Mutating a minibinder against the archaeal UPF0147 protein EYP44_01745

The target is the UPF0147 protein EYP44_01745, from Archaea.

Target sequence: MPKRRRKERIEEYEERIRQALALLEVVSNDFMTPRNIRLAAKEAIKALKSSTTYAVRAADAISILDEISQDPNMPQHTRVRVWNIVSVLEGIRD

Starting minibinder sequence: MSKIERLSEARSPEGIRRLFREPGFFREILIHFGPEPDPEEQRAQVAFLRELGLDEESIEEVFRVIRELLEEQQ

Here is the predicted structure of the unmutated complex.
């Protein structure tokens, strides 16, 4: 079982979370996206900034985004962004 | 063009009121803006309307019309 150095893994996860936060910020400020979806994006931001492990932060954010993906009012451009955010966060594990 | 973006076409408070009389316009605005924004959300909505090019009178009219229509629902 080859181990990546812990510092390299932490740096990777922090970069992915920065990317997800930037994309979520775009969603949360896009008034072409309904308010409930913008609020869900803000909740995902809070999850990613929480004081838990990287894996829990990512899983909580993904759970929020998966739930709002069921909203029939989600515009296609927002759906693409949410899908990209989930993709960036997938694979963050302890 | 989305109904939200059409606010930029109004050019005046009177134009704003005309848009809100169109079927479905008020409902679409409420879906995007919400009925009772907190102060932080309201500031962001004002900033967004400014970015769309609305002048201050038209921005004030948007919120005035929304408030009036919400009161009529009671």
């Amino acid at each position: 079982m080859p181990k990546r150095r812990r510092k390299e893994r932490i740096e990777e996860y922090e970069e992915r979370i920065r990317q997800a936060l930037a994309l979520l910020e775009v969603v949360s400020n896009d008034f072409m996206t309904p308010r409930n979806i913008r609020l869900a994006a803000k909740e995902a931001i809070k999850a990613l900034k929480s004081s838990t492990t990287y894996a829990v932060r990512a899983a909580d954010a993904i759970s929020i985004l998966d739930e709002i993906s069921q909203d029939p009012n989600m515009p296609q451009h927002t759906r693409v962004r949410v899908w990209n955010i989930v993709s960036v966060l997938e694979g963050i594990r302890d | 063009m989305s109904k939200i973006e059409r606010l930029s076409e109004a050019r005046s408070p009177e134009g704003i009121r005309r848009l809100f009389r169109e079927p479905g316009f008020f409902r679409e605005i409420l879906i995007h803006f919400g009925p009772e924004p907190d102060p932080e959300e309201q500031r962001a909505q004002v900033a967004f309307l400014r970015e769309l090019g609305l002048d201050e009178e038209s921005i004030e009219e948007v919120f005035r019309v929304i408030r009036e229509l919400l009161e009529e629902q009671q």

All structures and binding outcomes described here are computed predictions, not laboratory measurements.

Step 1 applies I4->P + D38->L + A44->Y to the starting sequence, which serves as the working design. Binder I4, in helix 1, packs against target M32, and binder A44, in helix 4, against target F31. Binder D38 lies in a loop with no lasting target contact. The variant is a poorer predicted binder and is set aside. The model cannot place it reliably on the target. Proline may disturb helix 1, or tyrosine may crowd target F31, but the effects cannot be separated.

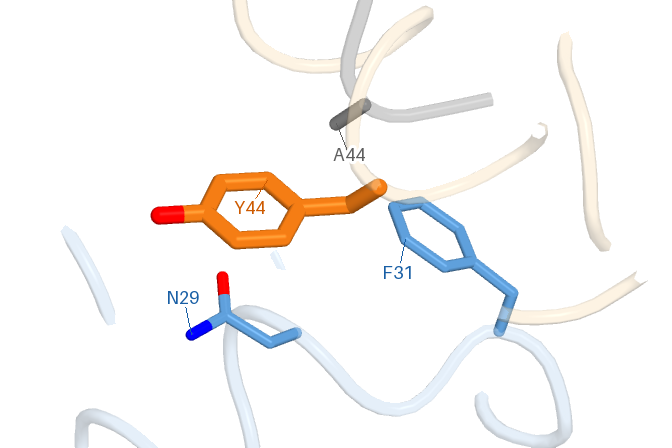
A44->Y near target N29 and F31, with the old side chain in gray, the new one in orange and target residues in blue. Dashes in these pictures mark polar contacts in a single prediction; the text counts only contacts that most of the models share.

Step 2 tries E5->I + E41->K + F48->N. Binder E5 rests on target M32. In helix 4, binder E41 touches target F31 and forms a salt bridge with target R38, while binder F48 lies against target F31 and M32. The predicted effect is negative, and the working design stands. No dependable binding mode emerges. Lysine would bring a positive charge toward an arginine, and asparagine would put a small polar group beside two nonpolar side chains, so either could contribute.

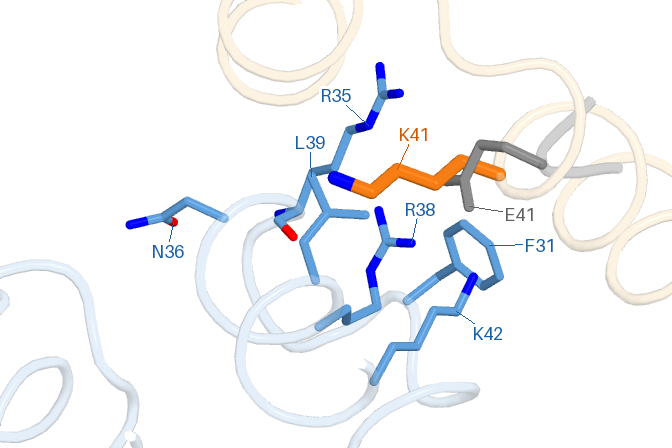
E41->K, overlaid on the earlier design's pose, with target residues including F31, R35, R38 and K42.

Step 3 makes P35->E + D38->E + F48->Q. Binder P35 and D38 are loop residues without persistent target contacts, whereas binder F48 touches target F31 and M32. This variant is expected to be a weaker binder and is discarded. Its position on the target is uncertain. Trading the ring for a polar amide is a plausible cause, although removing proline could also loosen the loop.

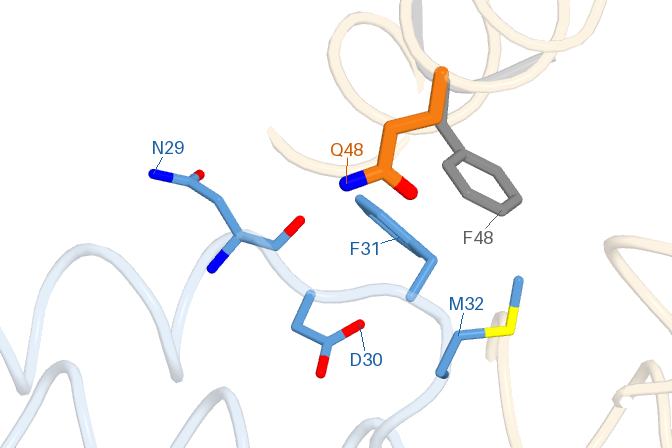
F48->Q, overlaid on the earlier design's pose, beside target N29, D30, F31 and M32.

Step 4 combines S2->L + I31->E + H32->S. Binder S2 only grazes target M32. In helix 3, binder I31 leans on target P34 and shares a backbone-to-backbone hydrogen bond with target R35. Binder H32 lies along target M32, T33 and P34, hydrogen bonds to the backbone of target M32, and uses its own backbone to bond with target R38.

The combination is predicted to be tolerated, with about the same standing as the working design, and is not adopted. Binder L2 now packs against target M32, and binder S32 hydrogen bonds to the backbone of target F31. The bonds from the binder's backbone to target R35 and R38 survive, as they can when only side chains change. The packing from binder positions 31 and 32 disappears, however, and binder E41 loses target F31 and R38. Gains and losses may roughly cancel.

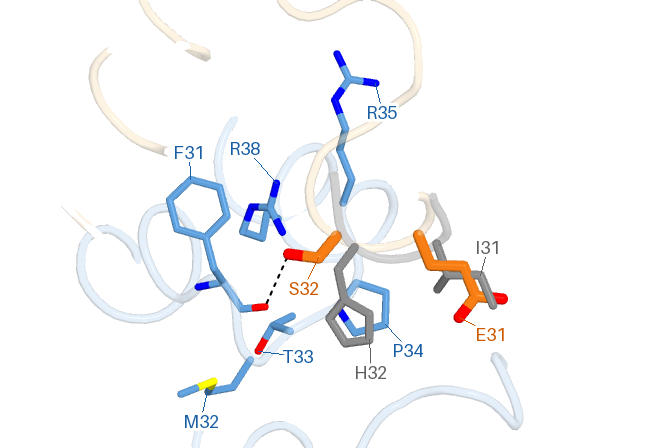
H32->S and I31->E beside target F31, M32, T33, P34, R35 and R38.

Step 5 introduces I4->Y + H32->Y + A44->G. Binder I4 contacts target M32, binder H32 covers target M32 through P34, and binder A44 meets target F31. The result is a better predicted binder, and all three mutations enter the working design.

Binder Y4 keeps the contact with target M32 and adds a hydrogen bond to the backbone of target F31. Binder Y32 gives up histidine's bond to target M32, but still covers the same stretch and retains its backbone bond to target R38. Binder G44 only brushes target F31, and binder E5 and F48 lose contact with target M32. Binder E41 now pairs with both target R35 and R38. The tyrosine rings may offer the target loop a broader surface while glycine leaves room for a closer fit, but no single mutation can be credited.

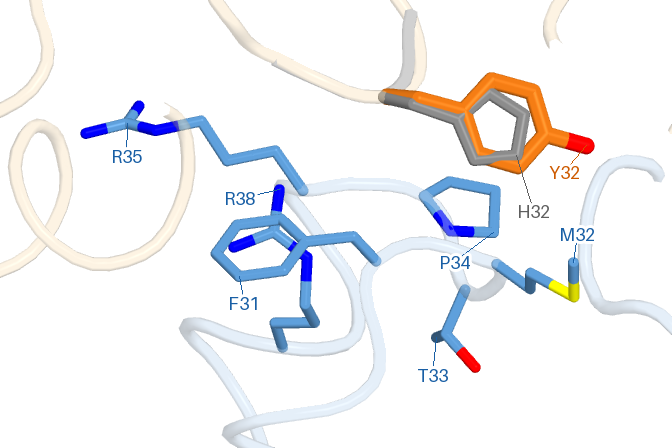
H32->Y beside the target segment from F31 to R35, together with target R38.

Step 6 is the single mutation F48->M, at a binder position that currently packs against target F31. It is predicted to be damaging, so phenylalanine stays. Binder M48 reaches both target F31 and M32, and binder E5 regains target M32. Binder E41 gains a salt bridge with target K42 but stops packing against target R35. These largely added contacts do not explain the decline. Perhaps a rigid aromatic ring supports target F31, or the binder's own fold, better than a flexible chain does.

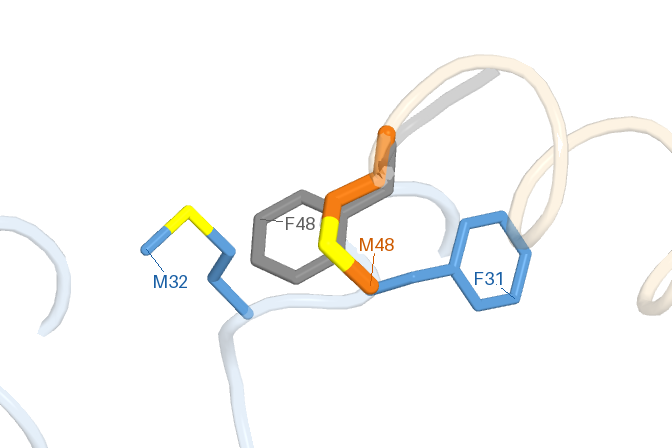
F48->M beside target F31 and M32, with the old binder overlaid on the new pose.

Step 7 tests Y4->I + Y32->A + E36->D. Binder Y4 touches target M32 and bonds to the backbone of target F31, binder Y32 spans target M32 through P34, and binder E36, in a loop, grazes target R35. The variant is a far poorer predicted binder and is dropped. No reliable complex is obtained. Removing both rings probably strips away much of the surface that holds target M32.

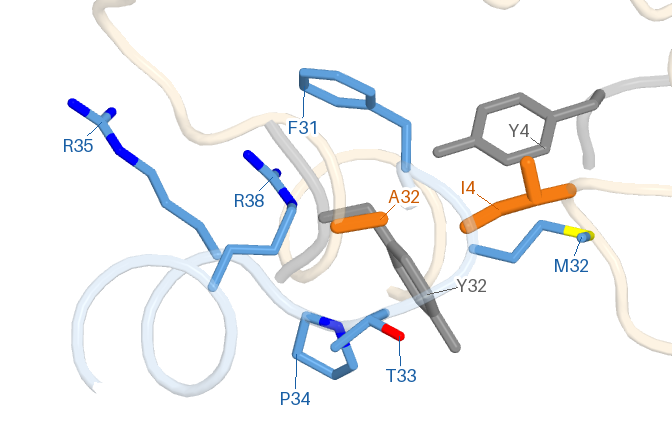
Y32->A and Y4->I near target F31, M32, T33, P34, R35 and R38.

Step 8 makes Y4->L + Y32->W + E41->I. The two binder tyrosines both contact target M32, and binder E41 lies against target R35 while forming salt bridges with it and with target R38. The predicted effect is strongly negative, leaving the working design unchanged. The variant has no well-defined placement. Isoleucine cannot pair with arginine, leucine cannot supply tyrosine's hydrogen bond, and tryptophan may fit differently along the target loop. Any of these could matter.

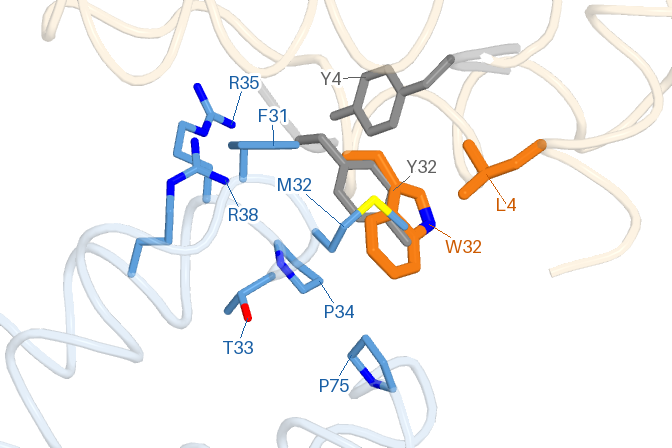
Y32->W and Y4->L with the target segment from F31 to R35, plus target R38 and P75.

Step 9 changes only E41->W, replacing the binder glutamate that pairs with target R35 and R38. The variant is expected to be a much weaker binder and is rejected. The model no longer settles on a binding mode. Although tryptophan can stack against arginine, it is bulky and uncharged. This isolated change suggests that the site favors a slender acidic side chain able to reach the arginines.

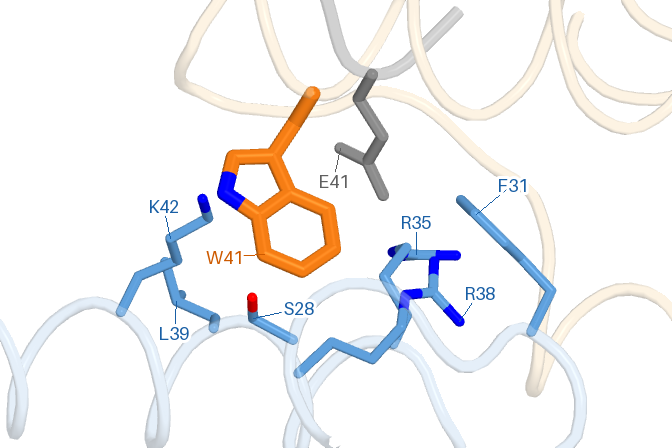
E41->W among target S28, F31, R35, R38, L39 and K42.

Step 10 applies Y4->K + F33->Y + E41->A. Binder Y4 contacts target F31 and M32, binder F33 in helix 3 lightly touches target R35 and R38, and binder E41 forms salt bridges with those arginines. These mutations are predicted to be severely damaging and are not kept. The complex is too uncertain to yield contacts. Alanine removes the negative charge without adding bulk, which fits a need for that charge, but the other two mutations may share the blame.

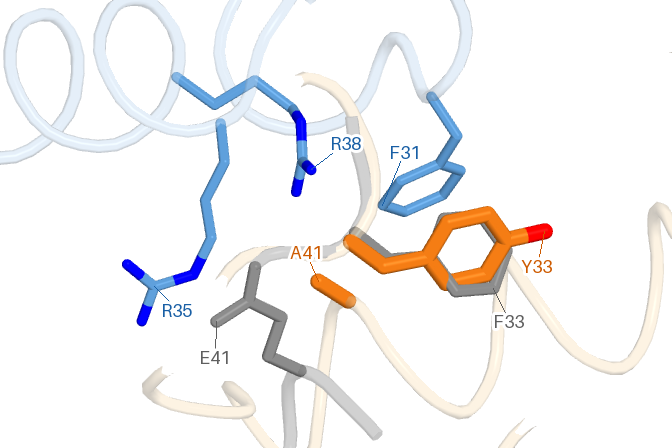
E41->A and F33->Y near target F31, R35 and R38.

Step 11 tries M1->F + I31->E + Y32->R. Binder M1 has no regular target contact, binder I31 rests on target P34, and binder Y32 covers target M32 through P34. A far poorer predicted binder results, and the working design is retained. No trustworthy pose is found. Glutamate at binder position 31 was tolerated among the mutations of step 4, which casts some suspicion on the arginine. It replaces a ring with a positive charge near target R35 and R38, though the surrounding binder sequence also differs from step 4.

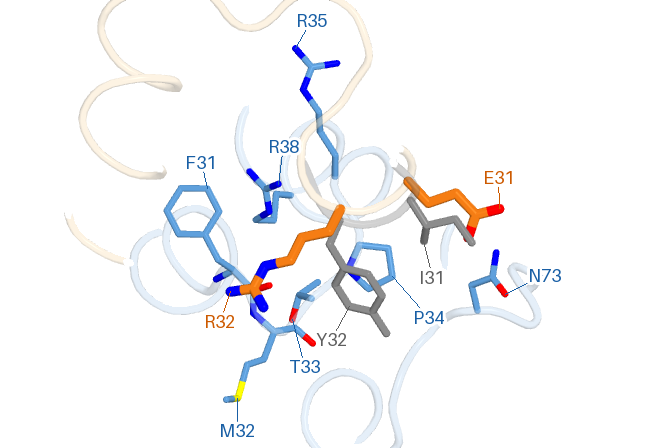
Y32->R and I31->E, overlaid on the earlier design's pose, with target residues including M32, P34, R35 and R38.

Step 12 combines Y4->W + Y32->S + G44->F. Binder Y4 and Y32 both pack against target M32, and binder G44 sits at the edge of contact with target F31. The predicted effect is sharply negative, so none of the three is carried forward. The binder cannot be positioned with confidence. Phenylalanine at binder position 44 may crowd target F31, as tyrosine may have in step 1. Serine also removes the packing at binder position 32, a loss tolerated in step 4, possibly because leucine was added at binder position 2.

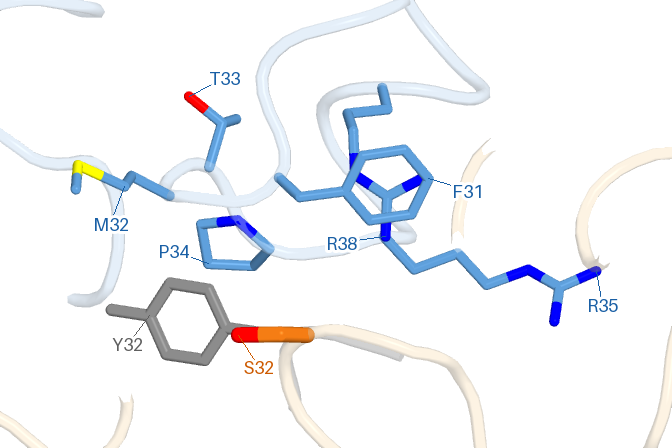
Y32->S beside target F31, M32, T33, P34, R35 and R38.

Step 13 introduces Y4->W + E36->D + Q42->R. Binder Y4 touches target M32 and bonds to the backbone of target F31. Binder E36 grazes target R35, and binder Q42, in helix 4, has no sustained target contact. The variant is expected to be a stronger binder and becomes the working design.

Binder W4 packs against target M32 without the hydrogen bond, and neither binder D36 nor R42 holds a steady contact. Elsewhere, binder F33 now packs against target F31, and binder F48 regains target M32. The larger ring may seat the nonpolar target loop more snugly, although the other mutations could act through the binder's own structure. Since Y4->W and E36->D appeared in steps 12 and 7, those losses more likely came from their companion mutations.

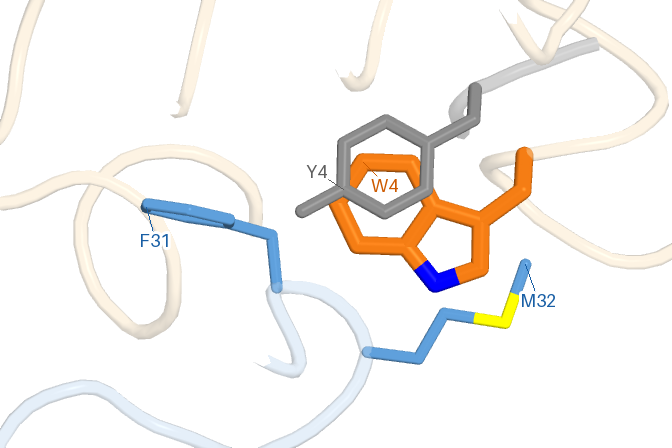
Y4->W beside target F31 and M32.

Step 14 makes I31->H + Y32->E + F48->I. Binder I31 touches target P34, binder Y32 lies along target M32 through P34, and binder F48 contacts target F31 and M32. The set is predicted to be highly damaging and is discarded. It gives no credible pose. Three side chains that meet the target loop change together, and a charged glutamate in particular seems a poor substitute for a ring against methionine and proline.

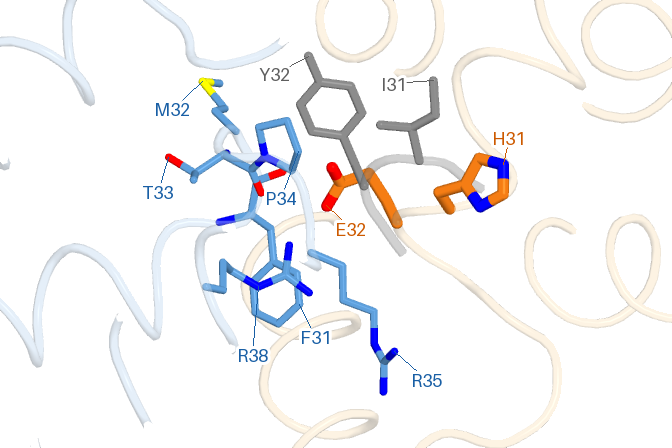
Y32->E and I31->H, overlaid on the earlier design's pose, near target F31 to R35 and R38.

Step 15 tests Y32->N + E41->Y + F48->L. Binder Y32 and F48 both contact target M32, with F48 also on target F31. Binder E41 packs against target F31 and R35 and pairs with target R35 and R38. This is a much poorer predicted binder, and the working design stands. Its placement is unresolved. Tyrosine at binder position 41 resembles the tryptophan of step 9 and might suffice to explain the loss, even without the removal of two rings.

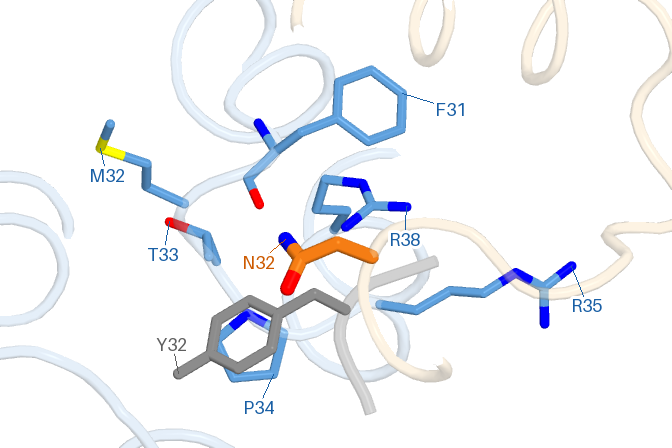
Y32->N, overlaid on the earlier design's pose, near target F31 to R35 and R38.

Step 16 applies F33->A + E41->D + F48->M. All three binder residues pack against target F31. Binder E41 also pairs with target R35 and R38, and binder F48 touches target M32. The variant is expected to be a far weaker binder and is set aside. No reliable arrangement is predicted. Aspartate keeps the charge but may be too short to reach the arginines. That remains uncertain, because F48->M was already unfavorable alone and F33->A removes another ring.

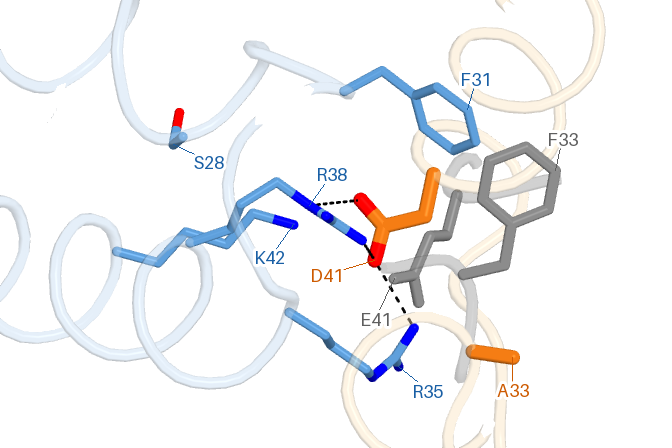
E41->D and F33->A among target S28, F31, R35, R38 and K42.

Step 17 is the single mutation Q45->I in helix 4, where the binder glutamine packs against target F31. It is predicted to be advantageous and joins the working design. Binder I45 touches the same target residue, while binder E41 stops packing against it and keeps its salt bridges. The likely gain is in the quality of the contact, since a hydrocarbon side chain suits a phenyl ring better than a polar amide does.

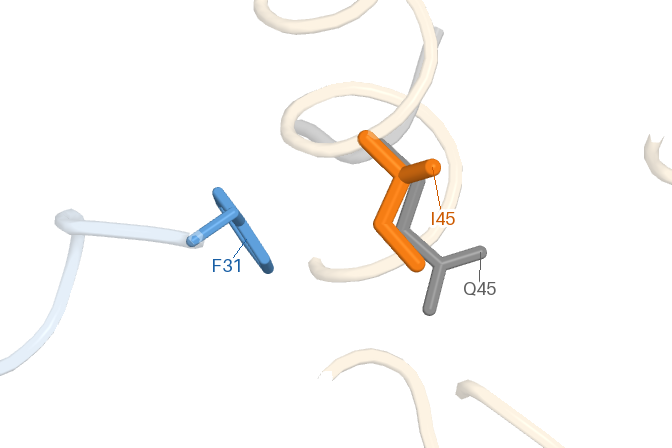
Q45->I beside target F31.

Step 18 changes only F33->K. In the working design, binder F33 makes just glancing contact with target F31, R35 and R38. The predicted effect is strongly negative, and phenylalanine is retained. The model finds no convincing pose. Such light contacts hardly account for so large a loss. Lysine may be repelled by the target arginines, or the ring may be needed to hold the binder's own helices in place.

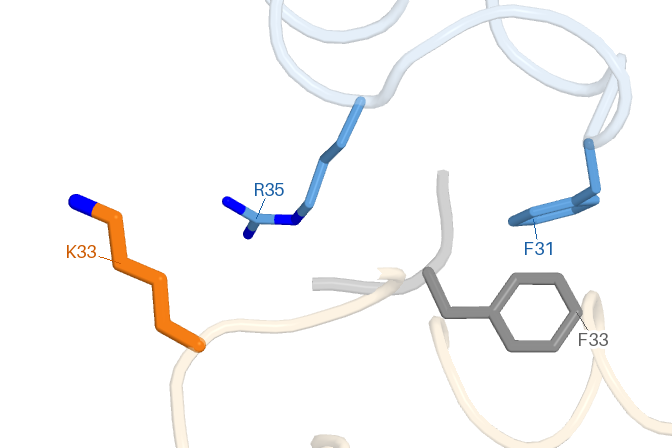
F33->K, overlaid on the earlier design's pose, near target F31 and R35.

Step 19 combines Y32->E + F33->M + G44->N. Binder Y32 covers target M32 through P34, binder F33 skims target F31, R35 and R38, and binder G44 brushes target F31. The variant is a far poorer predicted binder and is not kept. Its binding mode is undetermined. Two neighboring rings are lost and a polar side chain is added beside target F31, so several causes are possible.

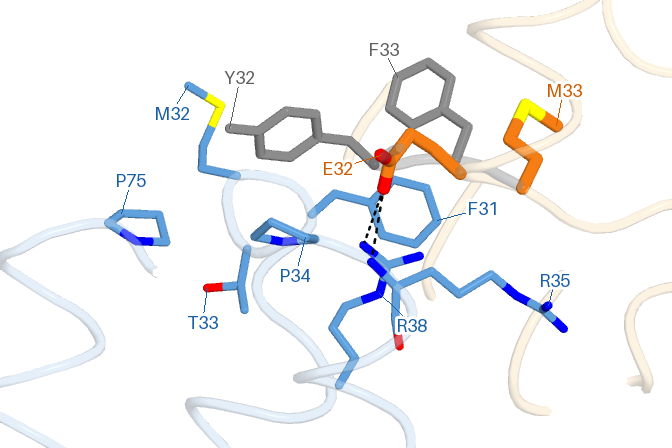
Y32->E and F33->M with the target segment from F31 to R35, plus target R38 and P75.

The best design overall is the one from step 17. Relative to the start it carries I4->W + H32->Y + E36->D + Q42->R + A44->G + Q45->I. It is expected to be a much stronger binder than the starting design, and its interface is predicted with confidence.

Final sequence: MSKWERLSEARSPEGIRRLFREPGFFREILIYFGPDPDPEERRGIVAFLRELGLDEESIEEVFRVIRELLEEQQ

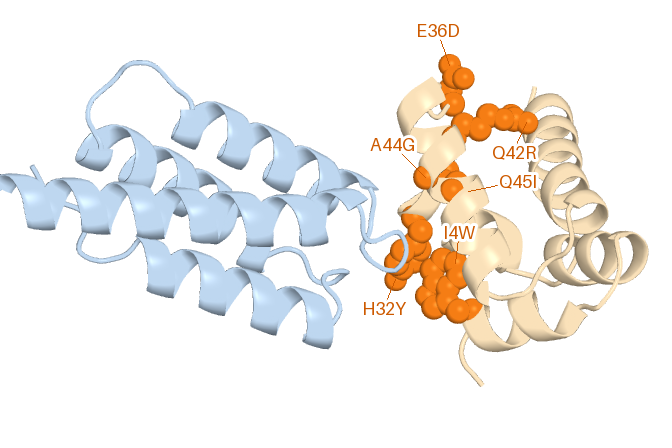
The final complex, with the target in pale blue, the binder in pale orange and side chains that differ from the start as orange spheres.

The predictions favor a binder that surrounds the target loop from F31 to P34 with aromatic and nonpolar side chains. Target F31 is met by binder I45 and F48, and single mutations support both choices, isoleucine over glutamine and phenylalanine over methionine. Target M32 is met by binder W4, Y32 and F48, with Y32 continuing along target T33 and P34 and binder I31 also resting on target P34. Tryptophan or tyrosine at binder position 4 and tyrosine at position 32 are favored, although that evidence comes from combined mutations.

At the adjoining target helix, the predictions favor glutamate at binder position 41, paired with target R35 and R38. The backbone of binder positions 31 and 32 hydrogen bonds to the same arginines, so that end of helix 3 is worth preserving. Phenylalanine is preferred at binder position 33 despite its light contact, and a small residue at position 44. The changes to avoid, on these predictions, are losing the glutamate, bringing positive charge toward the target arginines, crowding target F31 from binder position 44, and replacing the rings around the target loop with small or charged side chains.